# Reviewing a minibinder against a bacterial DUF1579 protein

A site built largely from loops poses an awkward chemical problem. On this bacterial DUF1579 domain-containing protein, prolines and aromatic rings lie beside charged side chains and exposed backbone, so a binder has to cover nonpolar surface without leaving polar groups unpaired. All structures and binding outcomes here were computed, and none was measured.

Target sequence: MTVGMNPALATLDRAVGIWTVTGSHPYLPGRTLRGRVAFDRIEGGAFVRMHSTMDDPEIPEGVAIFGTDDADNACTMLYFDVRGVARKYDVVLHADGFTWSRDAPQFAQRFRVTISKDGHTMEGEGTMKKDGPTWEPDLRLSYVRASK

Starting 73-residue binder: MKLSKKEKFEKLLEKYGEEEIDRLFEELENNPKSTEAAKKVVEAYKSFKKGKKVDSGDYGSMTMVVSLHLGSQ

Predicted complex (target, then binder):
Amino acid sequence: MTVGMNPALATLDRAVGIWTVTGSHPYLPGRTLRGRVAFDRIEGGAFVRMHSTMDDPEIPEGVAIFGTDDADNACTMLYFDVRGVARKYDVVLHADGFTWSRDAPQFAQRFRVTISKDGHTMEGEGTMKKDGPTWEPDLRLSYVRASK
Amino acid sequence: MKLSKKEKFEKLLEKYGEEEIDRLFEELENNPKSTEAAKKVVEAYKSFKKGKKVDSGDYGSMTMVVSLHLGSQ
């Protein structure tokens, strides 16, 4: 019996901690994005929070909360950023990571995070789909676990 | 009352000025490290400037380019 801890989110425990992030976006050729992302269990372990701060002011600071539906353990991520944007992403938890996705009319996004076996790095790869069937590259992030 | 993706992009043109956005897309096109994805958005902007049809998704991409380059100004 796991009181106050949500075991359906257990895969995300491997992501818990503070990460130094570098990244790129195809619309920002030649620029290296830098920042930090923190994952932590909140509300007594009921949820996982992901807090992102990028050094580039063009990338909005955001917070997201991972939770599950108690009827079927379906996992979702509720995303919020400083622009007042709120989004709901579907989440798939994998043995080696997790994927969040959102489908909207004429715009779909996916972001897959793969966690290294030793747990000290993660790689995130984003794709987007517009009016046609083709998935195009979106944000890419490399995460290195920070000591603090 | 929701704005279409075209209307959102047109508001960015009003905000930053057409000359500045022309310069942005020209710089993006001429960037020696430019990506295939960025070049496709440049072609969408050229179509927009010629008054040709631009898909809803391409308005979204043009908006994303402008926001990523100028959004802190």
């Amino acid at each position: 019996m796991t009181v106050g801890m949500n075991p359906a989110l257990a895969t995300l425990d491997r992501a818990v901690g503070i990460w130094t992030v570098t990244g790129s976006h195809p619309y920002l050729p030649g620029r290296t994005l830098r920042g930090r992302v923190a994952f932590d269990r909140i509300e007594g372990g009921a949820f996982v929070r992901m807090h992102s701060t990028m050094d580039d002011p063009e990338i909005p600071e955001g917070v997201a909360i991972f939770g599950t539906d108690d009827a079927d353990n379906a996992c979702t991520m509720l995303y919020f950023d400083v622009r007042g944007v709120a989004r709901k992403y579907d989440v798939v938890l994998h043995a080696d990571g997790f994927t969040w996705s959102r489908d909207a009319p004429q715009f779909a996004q996916r972001f897959r995070v793969t966690i290294s076996k030793d747990g000290h790095t993660m790689e995130g790869e984003g794709t987007m789909k517009k009016d046609g069937p083709t998935w195009e590259p979106d944000l890419r992030l490399s995460y290195v676990r920070a000591s603090k | 009352m929701k704005l279409s993706k075209k209307e959102k992009f047109e508001k960015l043109l009003e905000k930053y000025g057409e000359e500045e956005i022309d310069r942005l897309f020209e710089e993006l096109e001429n960037n020696p490290k430019s990506t295939e994805a960025a070049k496709k958005v440049v072609e969408a902007y050229k179509s927009f400037k010629k008054g040709k049809k631009v898909d809803s998704g391409d308005y979204g991409s043009m908006t994303m380019v402008v926001s990523l380059h100028l959004g802190s100004q």

The binder's fourth helix lay against target Tyr27, while its residues 28 to 37 met target Pro26, Pro29 and Gly30. Each mutant was made from the running best, initially this starting design.

## Lys33Leu + Ser61Ile + His69Phe

With these three changes, predicted binding weakened sharply. No reliable pose emerged. Binder Ser61 had hydrogen-bonded to target Tyr27 and Lys130, and binder His69 to the Tyr27 backbone. Isoleucine and phenylalanine side chains cannot make those bonds, a plausible cause, although position 33 also lost the lysine that had touched target Gly30.

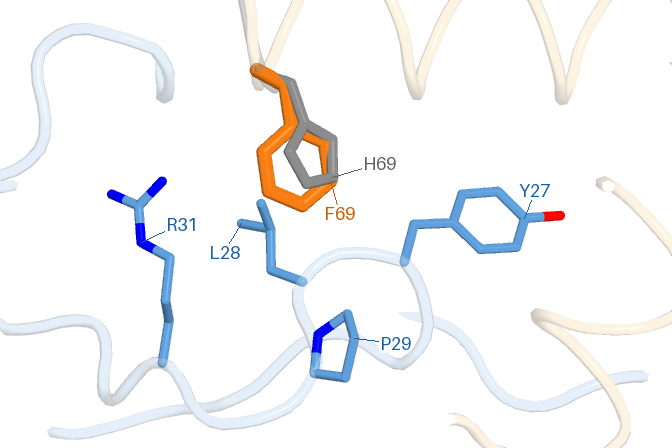
His69Phe laid onto the earlier pose near target Tyr27 and Leu28, with the old side chain gray, the new one orange and target residues blue. In every panel, a dashed line is a polar contact in that particular model; the text counts only contacts that most of the models share.

## Asn31Val + Thr35Ala + Ser56Lys + Gly57Gln

With this set, the binder was expected to bind far less tightly. The complex could not be modelled with confidence. Alanine removed the hydroxyl from binder Thr35, which had bonded to the target Pro26 backbone. Longer side chains at 56 and 57 may also have disturbed hydrogen bonds to target Gln106 and Asp131.

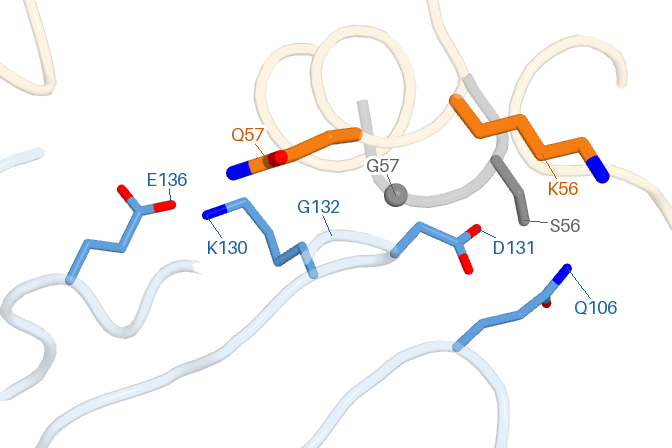
Ser56Lys and Gly57Gln near target Gln106, Lys130 and Asp131.

## Lys5Arg + Asp55Asn + Leu68Met

In simulations of the complex, this variant was predicted to bind more favorably than the running best. Binder Arg5 hydrogen-bonded to the target Pro105 backbone, which lysine had only grazed. Asn55 removed a negative charge beside target Asp131 and rested against it, probably easing repulsion. Met68 kept leucine's contacts with target His25, Tyr27 and Leu28. All three changes were carried forward.

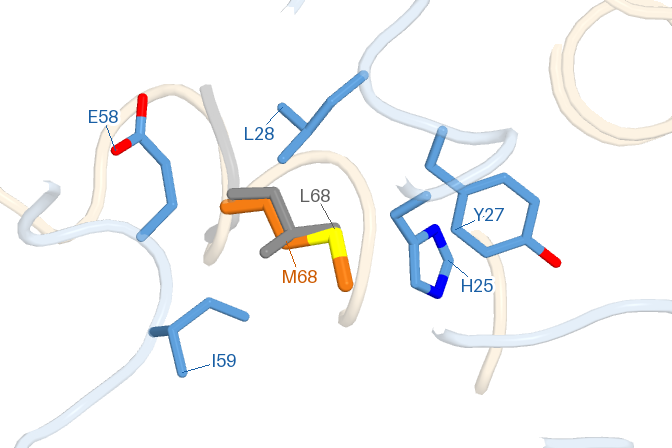
Leu68Met beside target His25, Tyr27 and Leu28.

## Arg5Lys + Asn55Asp + Met64Leu

Next to the running best, this variant was predicted to bind worse. The restored Lys5 bonded to the target Gln106 backbone, but Asp55 found no steady partner. Leu64, in the fourth helix, kept target Tyr27 and Met128 while losing Phe107. Binder Asp58 also lost its salt bridge to target Lys130, so the cost could not be assigned to one change.

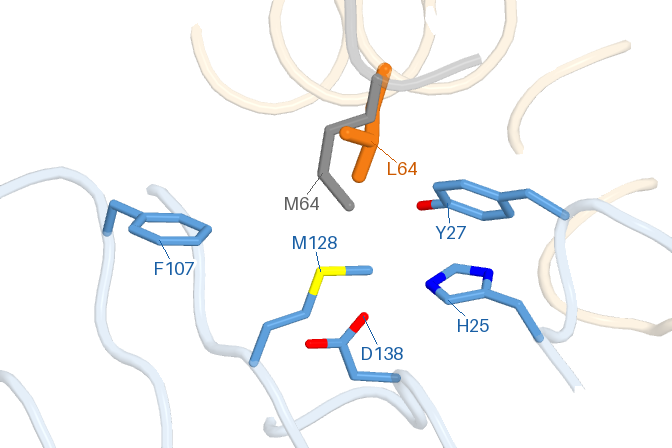
Met64Leu near target Tyr27, Phe107 and Met128.

## Arg5Asn + Ser47Asn + Asn55Glu + Val65Asp

The sequence containing these changes was computed to bind far more loosely. Its placement was uncertain. Asp65 put a carboxylate where valine had covered target Tyr27, and Glu55 returned negative charge near target Asp131. Either could have been costly, as could shortening Arg5.

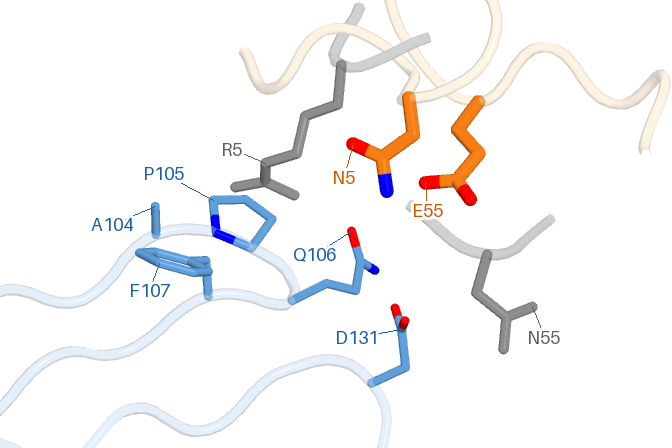
Arg5Asn and Asn55Glu laid onto the earlier pose near target Pro105 and Asp131.

## Arg5Leu + Lys33Glu + Gly57Arg + Val65Ala

The binder bearing this combination was predicted to stick much worse than the running best. Arg57 gained a salt bridge to target Glu136, but the bridge from binder Asp58 to target Lys130 disappeared. Leu5 touched target Gln106 without arginine's hydrogen bond, and Ala65 scarcely reached target Tyr27. The new ion pair apparently could not offset these losses.

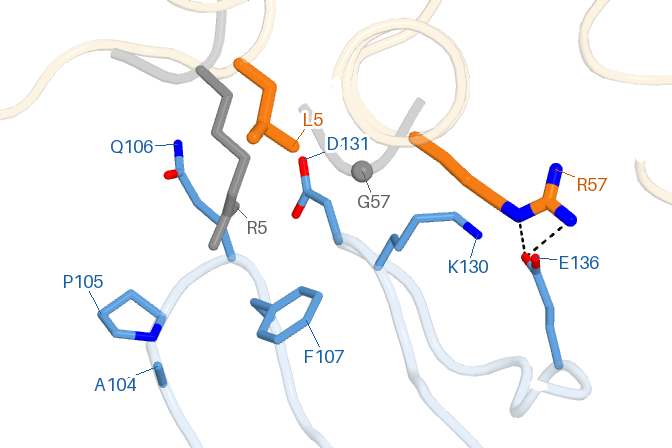
Gly57Arg and Arg5Leu near target Gln106, Lys130 and Glu136.

## Ala37Glu + Ser56Asp + Met64Lys + Val65Ile

With these four changes, predicted binding improved. Binder Met64 had lain against target Tyr27, Phe107 and Met128. Lysine kept the Tyr27 contact and added a hydrogen bond to target His25 and a salt bridge to target Asp138. Its hydrocarbon stem and charged tip seemed well suited to this mixed surface.

Binder Glu37 extended alanine's contact with target Pro26 to Glu136 and Pro137, Asp56 settled against target Gln106, and Ile65 stayed on target Tyr27. All four were carried forward, their separate contributions unresolved.

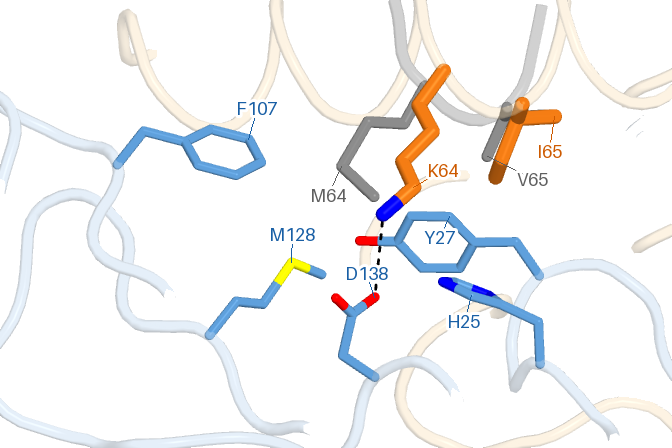
Met64Lys and Val65Ile near target His25, Tyr27 and Asp138.

## Leu28Ala + Thr35Ser + Ile65Leu

With this trio, the binder was expected to bind less tightly. Ser35 preserved the hydrogen bond to target Pro26, and Leu65 still touched target Tyr27. However, trimming binder Leu28 in the second helix gave up target Pro29, and binder Lys64 lost its bond to target His25. Both losses may have mattered.

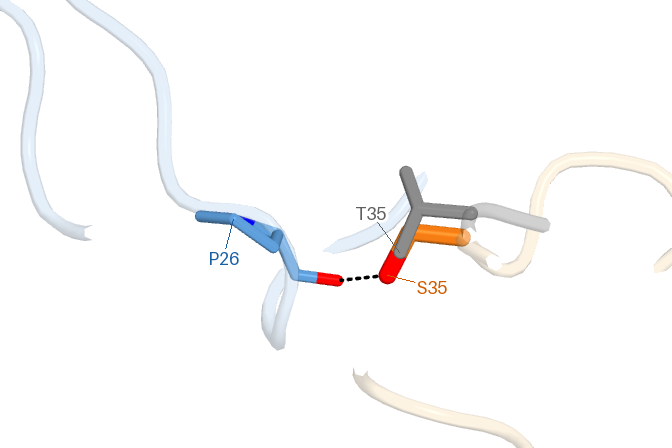
Thr35Ser beside target Pro26.

## Leu28Pro + Ser34Asp + Val41Ala + Lys64Arg

In simulations, this mutant was predicted to bind far less favorably than the running best. No dependable pose was found. Proline could have distorted the second helix, Ala41 offered less surface to target Tyr27, and arginine's broader tip may not have fitted between target His25 and Asp138.

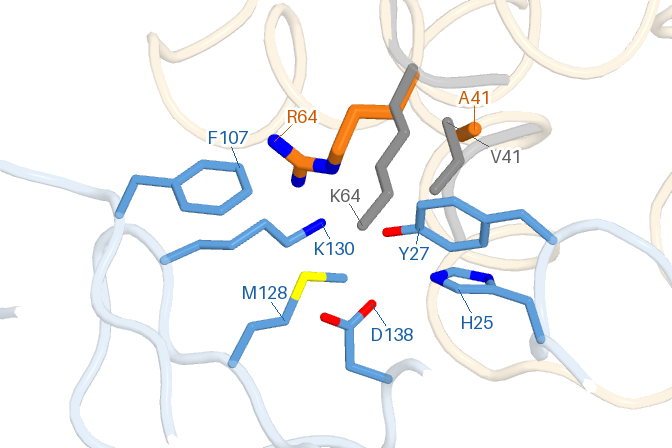
Lys64Arg and Val41Ala laid onto the earlier pose near target His25, Tyr27 and Asp138.

## Lys33Gln + Ala38Ile + Val41Ile + His69Asn

Next to the running best, this variant was predicted to bind much worse. Asn69 kept the bond to the target Tyr27 backbone but lost contact with target Leu28. Ile38 pressed against target Pro26 and Tyr27, while binder Thr35 and Glu37 both lost Pro26. Added bulk in the third helix may have pushed them away.

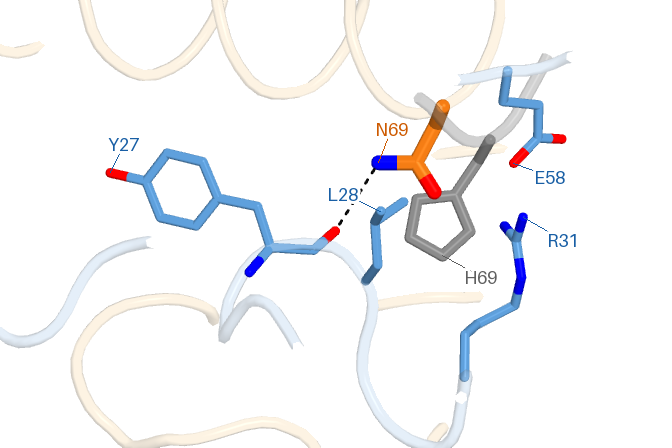
His69Asn near target Tyr27 and Leu28.

## Arg5Ile + Glu37Asp + Asp58Ala + His69Phe

The sequence containing these changes was modelled as binding far more loosely. Its pose was unreliable. The changes removed side chains that had bonded to the target backbone at Pro105, Gln106 and Tyr27, along with the salt-bridge partner of target Lys130. Losing so many polar anchors probably contributed.

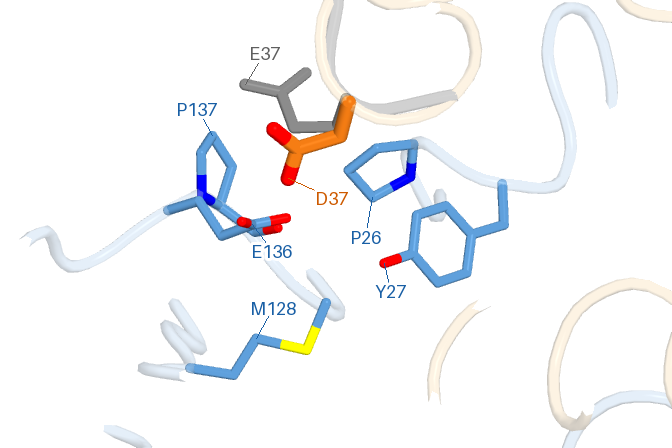
Glu37Asp laid onto the earlier pose near target Pro26, Glu136 and Pro137.

## Glu37Gln + Asn55Arg + Asp56His + Lys64Asp

The binder bearing this set was expected to stick far worse than the running best. The pose shifted, Gln37, Arg55 and Asp64 had no steady partners, and binder Asp58 lost target Lys130. In the old pose, Asp64 would have faced target Asp138, so turning attraction into repulsion was a likely factor.

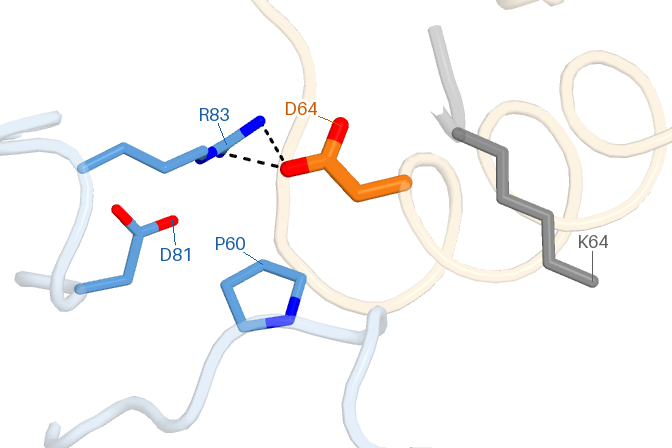
Lys64Asp with the old binder laid onto the new pose, near target Pro60, Asp81 and Arg83.

## Lys33Arg + Ser34Leu + Met68Val

With these changes, predicted binding weakened. Binder Arg33 made fuller contact with target Pro29 and Gly30, while Leu34 only brushed Pro29. Val68 kept target Leu28 but lost His25, suggesting that this position needed the reach of methionine or leucine.

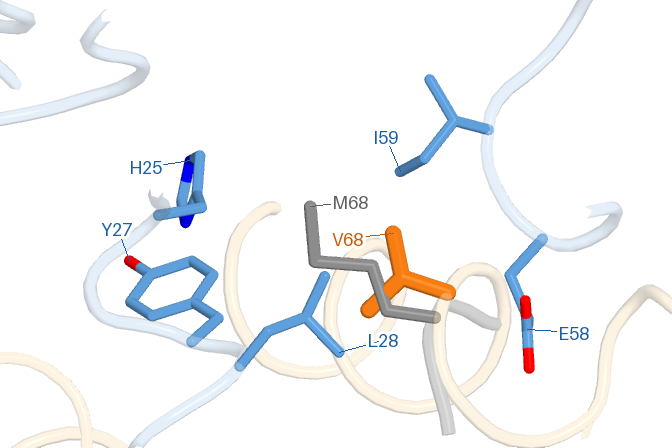
Met68Val near target His25 and Leu28.

## Lys33Tyr + Ser61Val + Ser72Val

With this combination, the binder was expected to bind far less tightly. It could not be placed confidently. Like isoleucine earlier, Val61 lacked a hydroxyl for target Tyr27 and Lys130. That fitted a need for serine here, though neither replacement was tested alone.

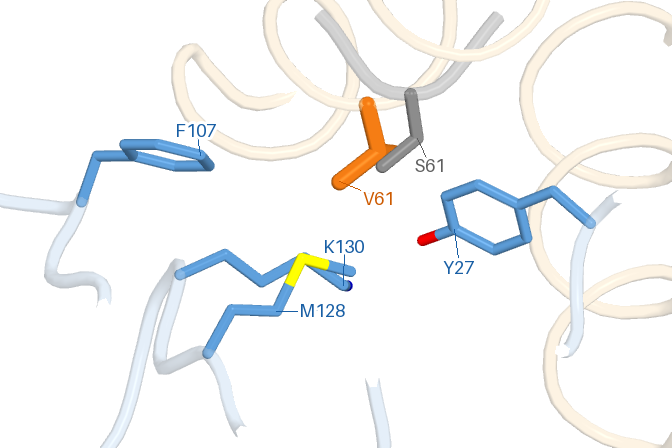
Ser61Val near target Tyr27 and Lys130.

## Ala38Val + Met68Tyr + Ser72Leu

In simulations, this variant was predicted to bind much less favorably than the running best. No trustworthy complex resulted. Crowding was possible at all three positions: 38 beside target Pro26, 68 against target His25 and Leu28, and 72 against target Pro57.

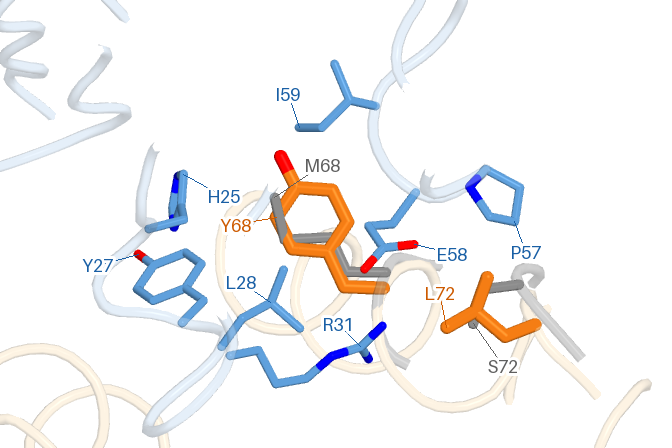
Met68Tyr and Ser72Leu near target His25, Leu28 and Pro57.

## Ser34Trp + Thr35Ile + Glu37Gly + Asp56Asn

Next to the running best, this mutant was predicted to bind far worse. Its position was poorly defined. Ile35 lacked the hydroxyl and Gly37 the side chain that had engaged target Pro26, and glycine may also have loosened the third helix.

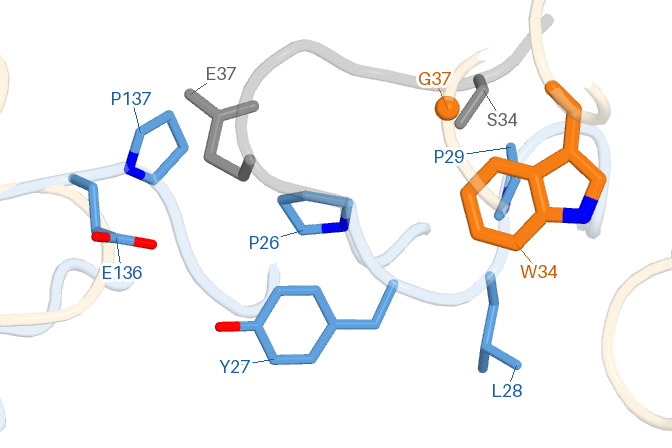
Ser34Trp and Glu37Gly laid onto the earlier pose near target Pro26, Pro29 and Pro137.

## Lys33His + Glu37Gly + Ala38His + Ser72Leu

The sequence containing these changes was computed to bind far more loosely. Without a reliable pose, contacts could not explain why. It did repeat features of earlier mutants with weaker predicted binding: glycine at 37 and larger side chains at 38 and 72.

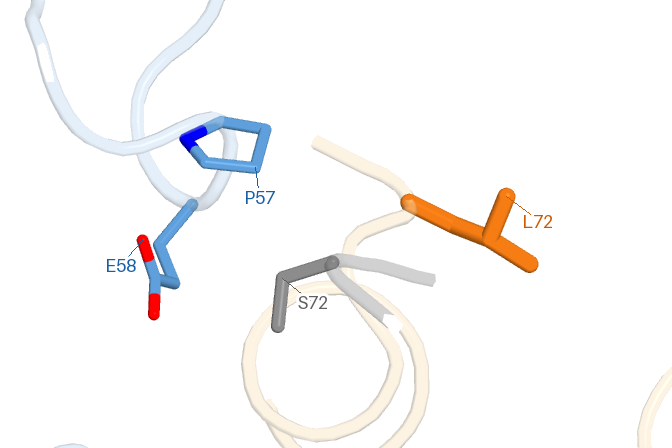
Ser72Leu laid onto the earlier pose near target Pro57 and Glu58.

## What this target wants from a binder

The best design overall combined Lys5Arg + Asp55Asn + Leu68Met with Ala37Glu + Ser56Asp + Met64Lys + Val65Ile. It had a confidently modelled interface and was predicted to bind far better than the start.

Final sequence: MKLSRKEKFEKLLEKYGEEEIDRLFEELENNPKSTEEAKKVVEAYKSFKKGKKVNDGDYGSMTKIVSMHLGSQ

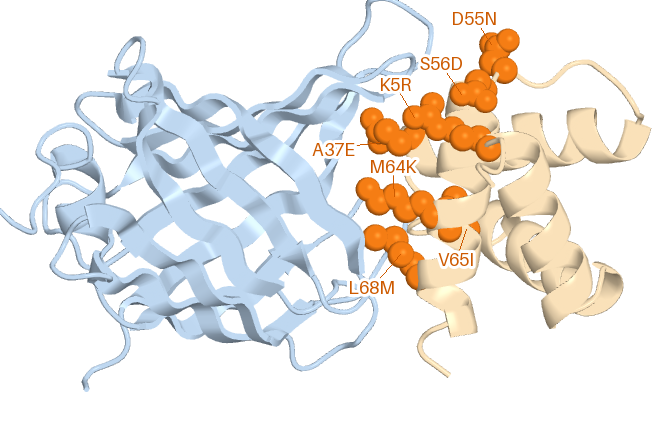
The final complex, with the target pale blue, the binder pale orange and side chains that differ from the start as orange spheres.

The predictions favored nonpolar cover for the target loop from His25 to Pro29, supplied by binder Leu28, Val41, Ile65 and Met68. They also favored polar partners for exposed target backbone: a hydroxyl at binder 35 for Pro26, histidine at 69 for Tyr27, and arginine at 5 for Pro105 and Gln106.

Among the charged groups, the preferred arrangement placed binder Lys64 by target His25 and Asp138, binder Asp58 and Ser61 by target Lys130, and binder Gly57 and neutral Asn55 by target Asp131. Binder Glu37 and Asp56 added contact at the edges.

The predictions argued against acids at binder 55, 64 or 65, nonpolar replacements at 35, 61 or 69, extra bulk at 38, 57 or 72, and short side chains at 28 or 68. Because every mutant carried several changes, each of these preferences remains an inference.